# Fitting a helical minibinder to a mixed protein surface

How does a small protein grip a surface that mixes hydrocarbon with charge? Nonpolar side chains favor burial, while charged ones give up water reluctantly unless a partner is waiting. Both kinds occur at this site on the middle component of a three-component ABC system from Bacillaceae.

Target sequence: MGVLNKEIQIMQNPALGALLLHYFVEGYLSGKKEESVPIPLVFILLPIIFHNNTLEYLTATRRSSGLRVFVNKMSDSKVSKRDLIIDIHSRASLMKKTTLHSLRLSIATNLLEIDYNSGTVKLPFNSVNRPKRTNLNSKMVKASEKLGYWCSQLTLQEISIILKVGF

Starting binder, 82 residues: MSFLEVLKKKLRKFLEKVGVPSSVADEIEKSADSNGKNFLDKLLDVIDKLGENNPKLYDAFEDFLDVIFKFAYKKVEEKKKQ

Computed backbone of the complex, before any changes:
């Protein structure tokens, strides 16, 4: 089990995860004037982005449509509905360590900060290591920003119900 | 009570449960007192090293993560009620 977990961490590229977390938080803050994101939300990102089918449905859903439309598209697909939606919770649980290592790297590179008094994540005030947008116009970056924005329009309880994820 | 205060109490219990020496636990808690930048790094280093040699560490890791998630959720809910 420990050897397999290390192999997964090596194959998952924590630097990519850290960058995606940065843009997820940026998207959330663009939709909400509050300066910080509840920590539980960082754990839904990689299970969605690092799964090809859910990434495809996310990319295909317009920013204005919202999280509920995204889930409805997956529920209406000809692919097994249970695998696409129910798997998000299972993948979030399996990826807790992977998400923590990505978060660790984002903090070490000044892409994110944790507010340990409130249990939230925020963007550092003077990030000198901020990724250049031209290098990050990839499918995954745009999807991460969009998911963050959608989450900013909802409460944690609403997100939990829509995605069938426990917080 | 702050997230950090709850975290420090739960962290000490977690580390004692998995057999981490007190001197190592003190260093990790000191990291949590400063600004938090080193806290997650030190915690994950300890868990990675111990997990390879102590399967019970992976069994106990879920309890620690539950504390973080539940506490952060409670703080978000408290913020909304203000």
């Amino acid at each position: 089990m420990g050897v397999l977990n290390k192999e997964i961490q090596i194959m998952q590229n924590p630097a990519l995860g850290a960058l995606l977390l940065h843009y997820f938080v940026e998207g959330y803050l663009s939709g909400k004037k509050e300066e910080s994101v509840p920590i539980p939300l960082v754990f839904i990102l990689l299970p969605i982005i690092f799964h090809n089918n859910t990434l495809e449905y996310l990319t295909a859903t317009r920013r204005s449509s919202g999280l509920r439309v995204f889930v409805n598209k997956m529920s209406d697909s000809k692919v097994s509905k249970r695998d696409l939606i129910i798997d998000i919770h299972s993948r979030a649980s399996l990826m807790k360590k992977t998400t923590l290592h990505s978060l660790r790297l984002s903090i070490a590179t000044n892409l994110l900060e944790i507010d340990y008094n409130s249990g939230t994540v925020k963007l550092p005030f003077n990030s000198v290591n901020r990724p250049k947008r031209t290098n990050l116009n990839s499918k995954m970056v745009k999807a991460s920003e969009k998911l963050g924005y959608w989450c900013s329009q909802l409460t944690l309880q609403e997100i939990s119900i829509i995605l069938k994820v426990g917080f | 009570m702050s997230f950090l205060e709850v975290l420090k109490k739960k962290l000490r219990k977690f580390l004692e449960k998995v057999g981490v020496p007190s001197s190592v636990a003190d260093e990790i808690e000191k990291s949590a007192d400063s600004n938090g930048k080193n806290f997650l790094d030190k915690l994950l280093d300890v868990i990675d090293k111990l997990g390879e040699n102590n399967p019970k560490l992976y069994d106990a890791f879920e309890d620690f993560l539950d504390v973080i998630f539940k506490f952060a959720y409670k703080k978000v809910e408290e913020k909304k009620k203000q």

All structures and binding effects here are computed, and none is measured. Each variant is made from, and compared with, the best design so far, called the parent. Mutations are always in the binder.

## Helix 1 and the edges of the interface

Problem: Binder Phe3, in helix 1, rests against target Ile39, Tyr116, Ser118 and Gly119, and forms a backbone hydrogen bond with target Asn117. Does predicted binding survive F3Q intact?

Solution: No, it weakens greatly, and the parent stays. The variant has no reliable placement on the target, so its contacts are unknown. A polar amide is probably a poor substitute for the ring's broad nonpolar face.

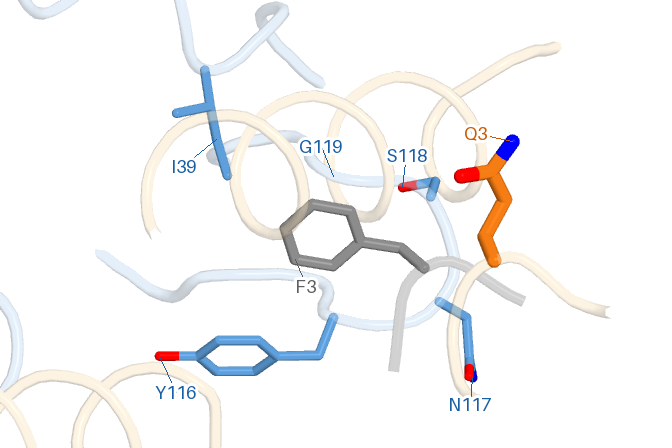
F3Q laid onto the parent's pose beside target Ile39 and Tyr116 to Gly119, with the old side chain gray, the new one orange and target residues blue. These views use one predicted model apiece and draw its polar contacts as dashes; the text follows the consensus of the predictions, so the two can differ.

Problem: Binder Lys80, at the end of helix 4, leans on target Thr155. Does K80P weaken or strengthen the predicted association?

Solution: It does neither appreciably, and the parent stays. Pro80 makes no lasting contact, suggesting that the lysine contributes little and that the helix tolerates proline so near its end.

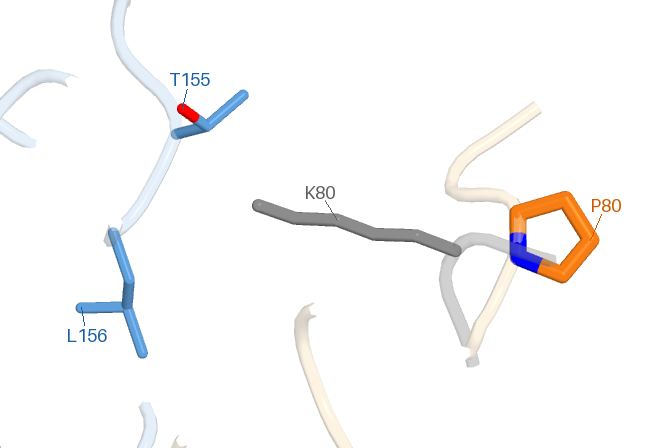
K80P near target Thr155 and Leu156.

Problem: F3M replaces the same binder ring, while L40E changes a helix 3 leucine lying against target Leu103 and Arg104. Is this variant predicted to be the better binder?

Solution: No, it is predicted to be far worse, with no dependable pose, and is dropped. Methionine may fill the ring's space poorly, and glutamate may bury a charge against target Leu103. The pairing hides which matters more.

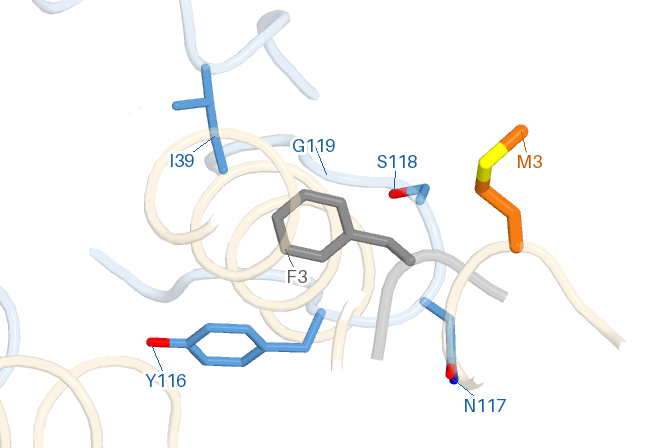
F3M laid onto the parent's pose, with target Ile39 and Tyr116 to Gly119.

## Along helix 4

Problem: Binder Phe69 meets target Phe43 from the middle of helix 4. Is the F69I variant expected to bind less or more avidly?

Solution: Much more avidly in the model, and it becomes the parent. Ile69 keeps target Phe43 and also reaches target Pro40, while binder Lys80 leaves target Thr155. The compact, branched side chain probably fits this nonpolar patch better than a ring.

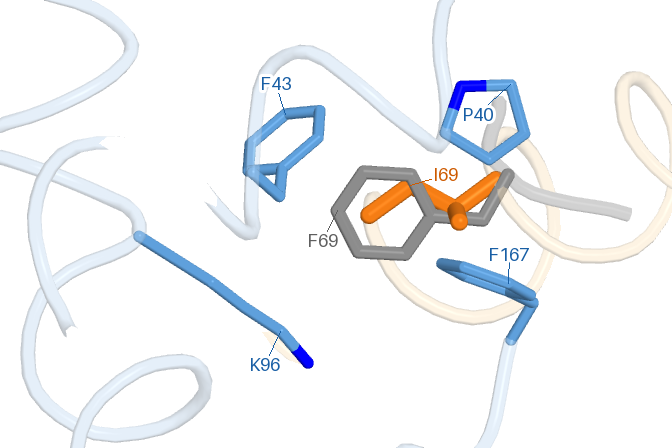
F69I among target Pro40, Phe43, Lys96 and Phe167.

Problem: Binder Lys70 grazes target Phe167, and binder Glu77 brushes target Leu156 and Gln157. Do K70D and E77R together improve predicted binding?

Solution: No, it declines, and the parent stays. Asp70 still skims target Phe167, and Arg77 has no persistent partner. Binder Ile69 and Tyr73 gain contact with target Phe167 and Gln157, respectively. These contacts do not explain the decline, and neither charge reversal is tested alone.

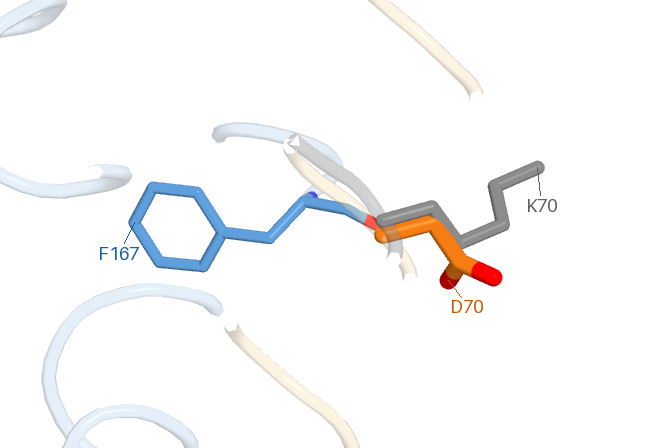
K70D beside target Phe167.

Problem: Binder Val76 sits against target Pro38 and Leu156. With V76Y, is predicted binding increased, decreased or unchanged?

Solution: Increased, and this variant is the new parent. Tyr76 retains those nonpolar neighbors and hydrogen-bonds to target Tyr28, Lys32 and Glu34. Tyrosine seems to suit a boundary, where its ring covers hydrocarbon and its hydroxyl reaches polar groups.

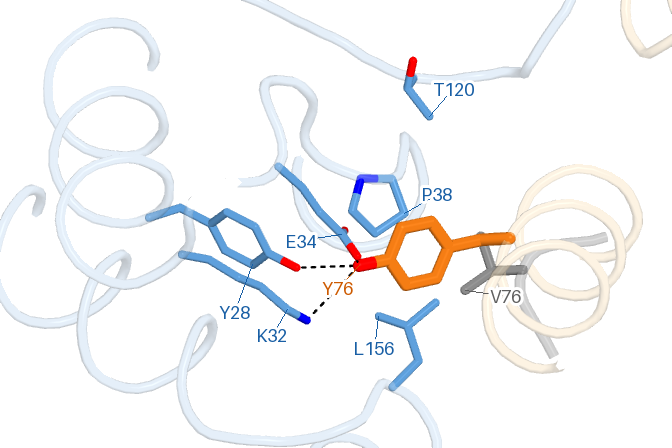
V76Y with target Tyr28, Lys32, Glu34, Pro38 and Leu156.

## The target's lysines and their surroundings

Problem: In helix 4, binder Tyr58 lies along target Lys97 and hydrogen-bonds to it, while binder Asp66 forms a salt bridge with target Lys96. Does modelled binding survive Y58T with D66Q?

Solution: Yes, essentially intact, but without a gain the parent stays. Thr58 falls out of regular contact, and Gln66 offers target Lys96 a hydrogen bond. Neither original interaction appears essential, although the mutations could offset each other.

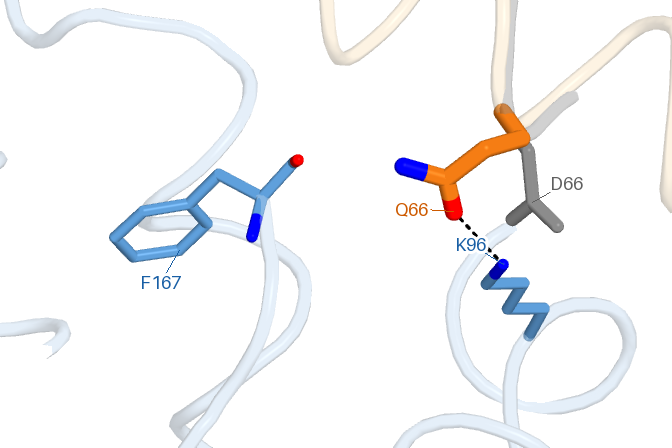
D66Q with target Lys96 and Phe167.

Problem: Binder Asp48, in helix 3, forms a salt bridge with target Lys97. Does D48P weaken or strengthen the computed association?

Solution: It weakens it severely, leaving no trustworthy pose, and is discarded. Proline removes the charge and also lacks the backbone NH that a helix uses for hydrogen bonding. Either loss could be responsible.

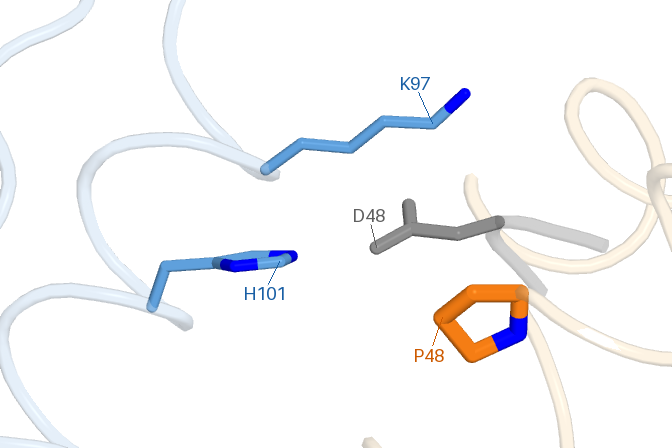
D48P near target Lys97 and His101.

Problem: In helix 4, binder Glu62 only just reaches target Ser93 and Lys96, while binder Leu65 contacts target Lys96 and Leu100. Is the variant with E62D and L65I predicted to be the better binder?

Solution: Yes, and it becomes the parent. Asp62 settles against target Lys96, with a salt bridge and a hydrogen bond involving backbone. Ile65 keeps that lysine and trades target Leu100 for Phe43. Binder Phe61 gains target Lys96 and Lys97, and binder Ala72 gains target Ile39, while binder Tyr58 no longer lies along that Lys97. A shorter acid and a reshaped hydrophobe may seat the helix more snugly, but neither earns the credit alone.

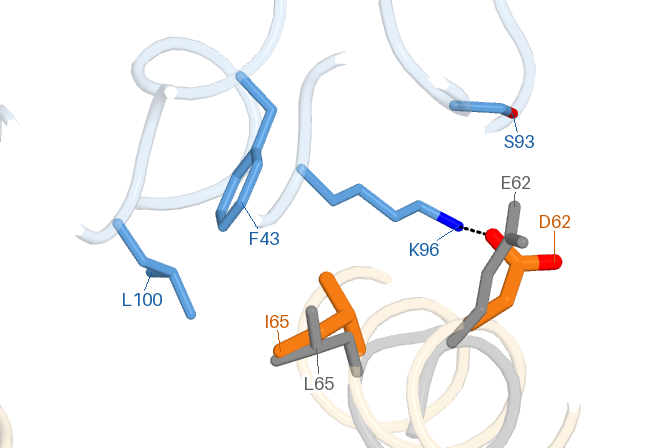
E62D and L65I with target Phe43, Ser93, Lys96 and Leu100.

Problem: Binder Asp66 pairs with target Lys96, and binder Lys80 now lies near the like charge of target Lys32. With D66Y and K80Q, is binding expected to be less or more avid?

Solution: Far less avid in the prediction, so the parent stays. Tyr66 presses against target Phe43, Lys96 and Leu100, and Gln80 grazes target Gln157. The pose shifts: binder Lys37 gains a salt bridge with target Glu113, but binder Phe3 loses target Ile39, Ser118 and Gly119. Since earlier changes at 66 and 80 are tolerated, the bulky ring is the likelier cause, though it is not isolated.

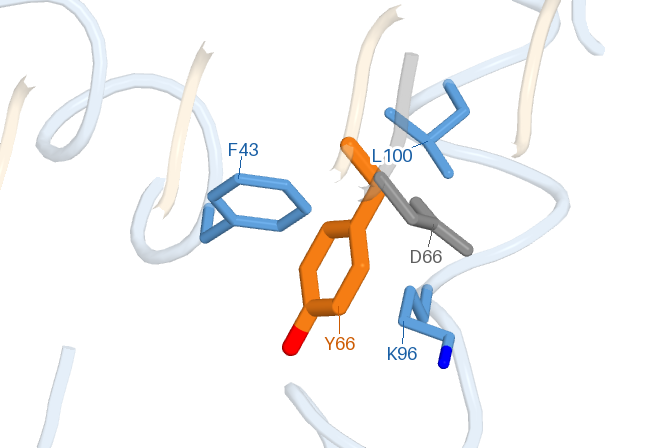
D66Y with target Phe43, Lys96 and Leu100, the parent laid onto the new pose.

Problem: Binder Tyr76 links nonpolar target Pro38 and Leu156 with polar target Tyr28, Lys32 and Glu34. Does Y76R raise predicted binding?

Solution: No, it falls sharply, and tyrosine stays. Arg76 keeps the nonpolar contacts and the bond to target Tyr28, but loses the other hydrogen bonds and brings positive charge close to target Lys32. Repulsion probably compounds those losses.

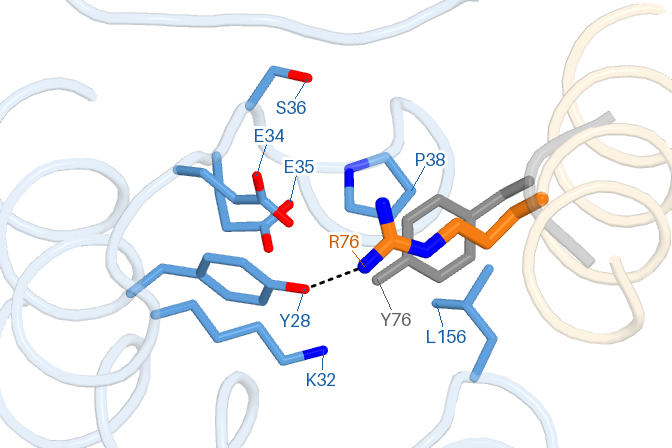
Y76R with target Tyr28, Lys32, Glu34, Pro38 and Leu156.

## Target Tyr116 and the end of helix 4

Problem: Binder Leu4, in helix 1, touches target Tyr116, and their backbones share a hydrogen bond. Does L4V leave predicted binding increased, decreased or unchanged?

Solution: About unchanged, and the parent stays. Val4 preserves both interactions. A smaller hydrophobe apparently suffices, and the backbone bond needs no particular side chain.

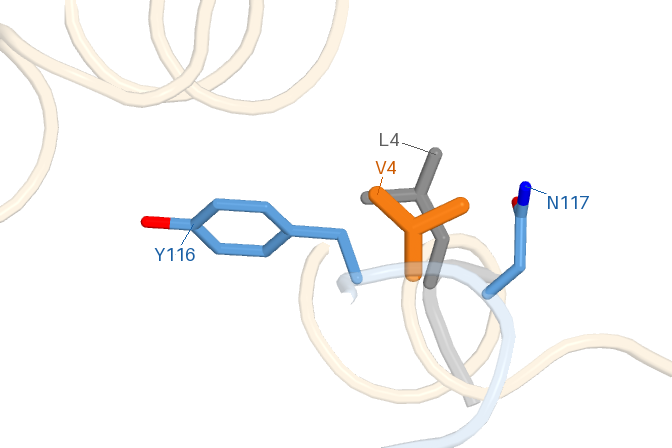
L4V beside target Tyr116 and Asn117.

Problem: Binder Leu7, one turn along, also rests on target Tyr116. Does computed binding survive L7F intact?

Solution: No, it weakens, and leucine stays. Phe7 still meets the tyrosine, and binder Lys37 gains target Ile107 and Ala108. However, binder Gly36 loses its hydrogen bond to target Tyr116, and binder Ala72 loses target Ile39. The larger ring may nudge its neighbors out of place.

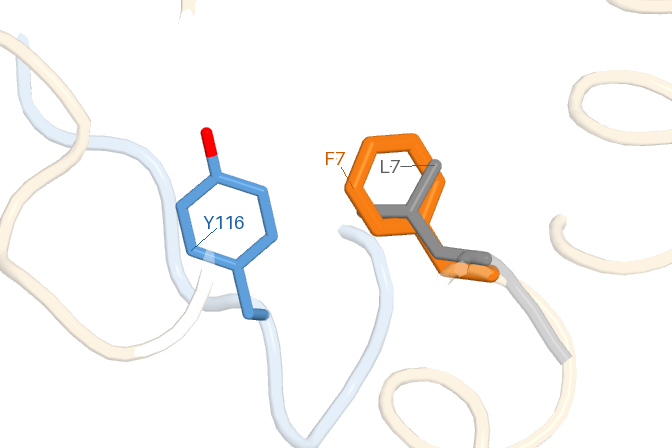
L7F against target Tyr116.

Problem: Binder Glu77, late in helix 4, lightly brushes target Leu156. Does E77P weaken or strengthen the predicted association?

Solution: It weakens it, and the parent stays. Pro77 holds no regular contact, and the helix's other contacts rearrange: binder Phe61 and Asp62 loosen from target Lys96, while binder Tyr58 regains target Lys97. Proline may distort the helix, but the E77R variant also declines, so the glutamate itself may matter.

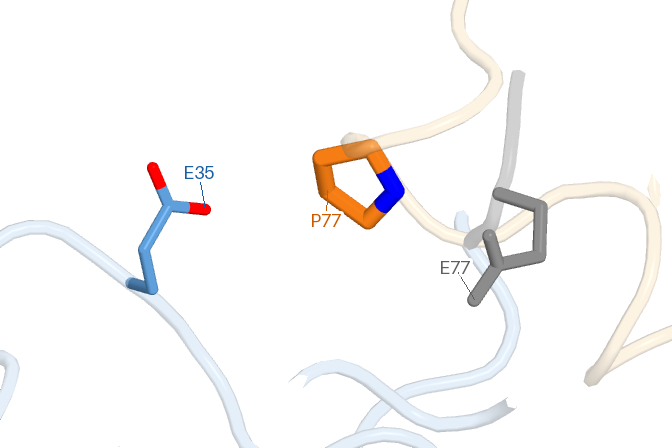
E77P near target Glu35, with the parent laid onto the new pose.

Problem: L7Y again replaces the binder leucine resting on target Tyr116. Is this variant predicted to be the better binder?

Solution: No, it is predicted to be far worse and is dropped. Tyr7 keeps that contact, but binder Phe3 loses target Ser118, and binder Tyr76 loses its bond to target Glu34. Both aromatic substitutions point to crowding, and burying a hydroxyl may add to the cost.

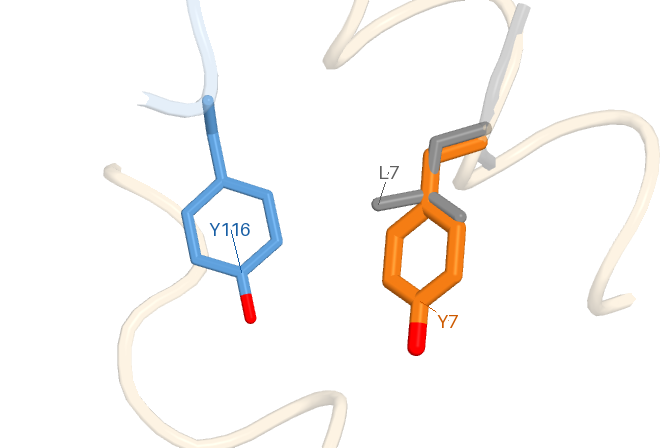
L7Y against target Tyr116.

## The whole interface

The best design carries E62D, L65I, F69I and V76Y. It is predicted to bind far better than the start, with a confidently modelled interface.

Final sequence: MSFLEVLKKKLRKFLEKVGVPSSVADEIEKSADSNGKNFLDKLLDVIDKLGENNPKLYDAFDDFIDVIIKFAYKKYEEKKKQ

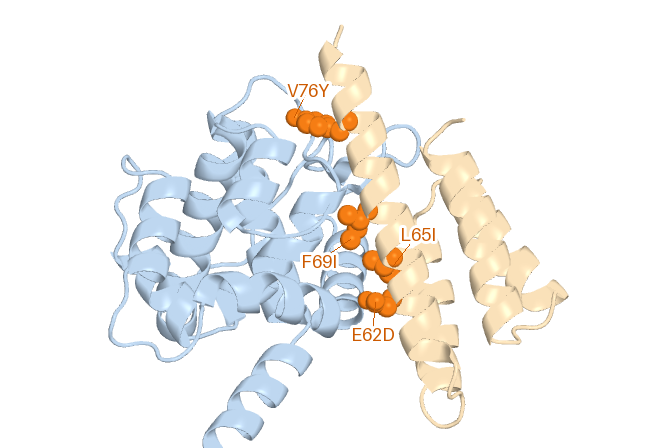
The final complex, with the target pale blue, the binder pale orange and side chains that differ from the start as orange spheres.

What does this target want? The predictions favor nonpolar side chains shaped to each patch: binder Phe3 between target Ile39 and Tyr116, leucine at 7, leucine or valine at 4, and isoleucine at 69 against target Pro40 and Phe43. At the polar boundary, they favor tyrosine at 76.

Around target Lys96, they favor binder Asp62 and Ile65 together, with aspartate or glutamine at 66. Helix 3 supplies Leu40 and Leu44 for the target's leucines, Asp41 for target Arg104 and Asp48 for target Lys97, although Asp41 and Leu44 go untested.

They disfavor glutamine at binder position 3, rings at 7, arginine at 76, proline at 48 or 77, and probably bulk at 66.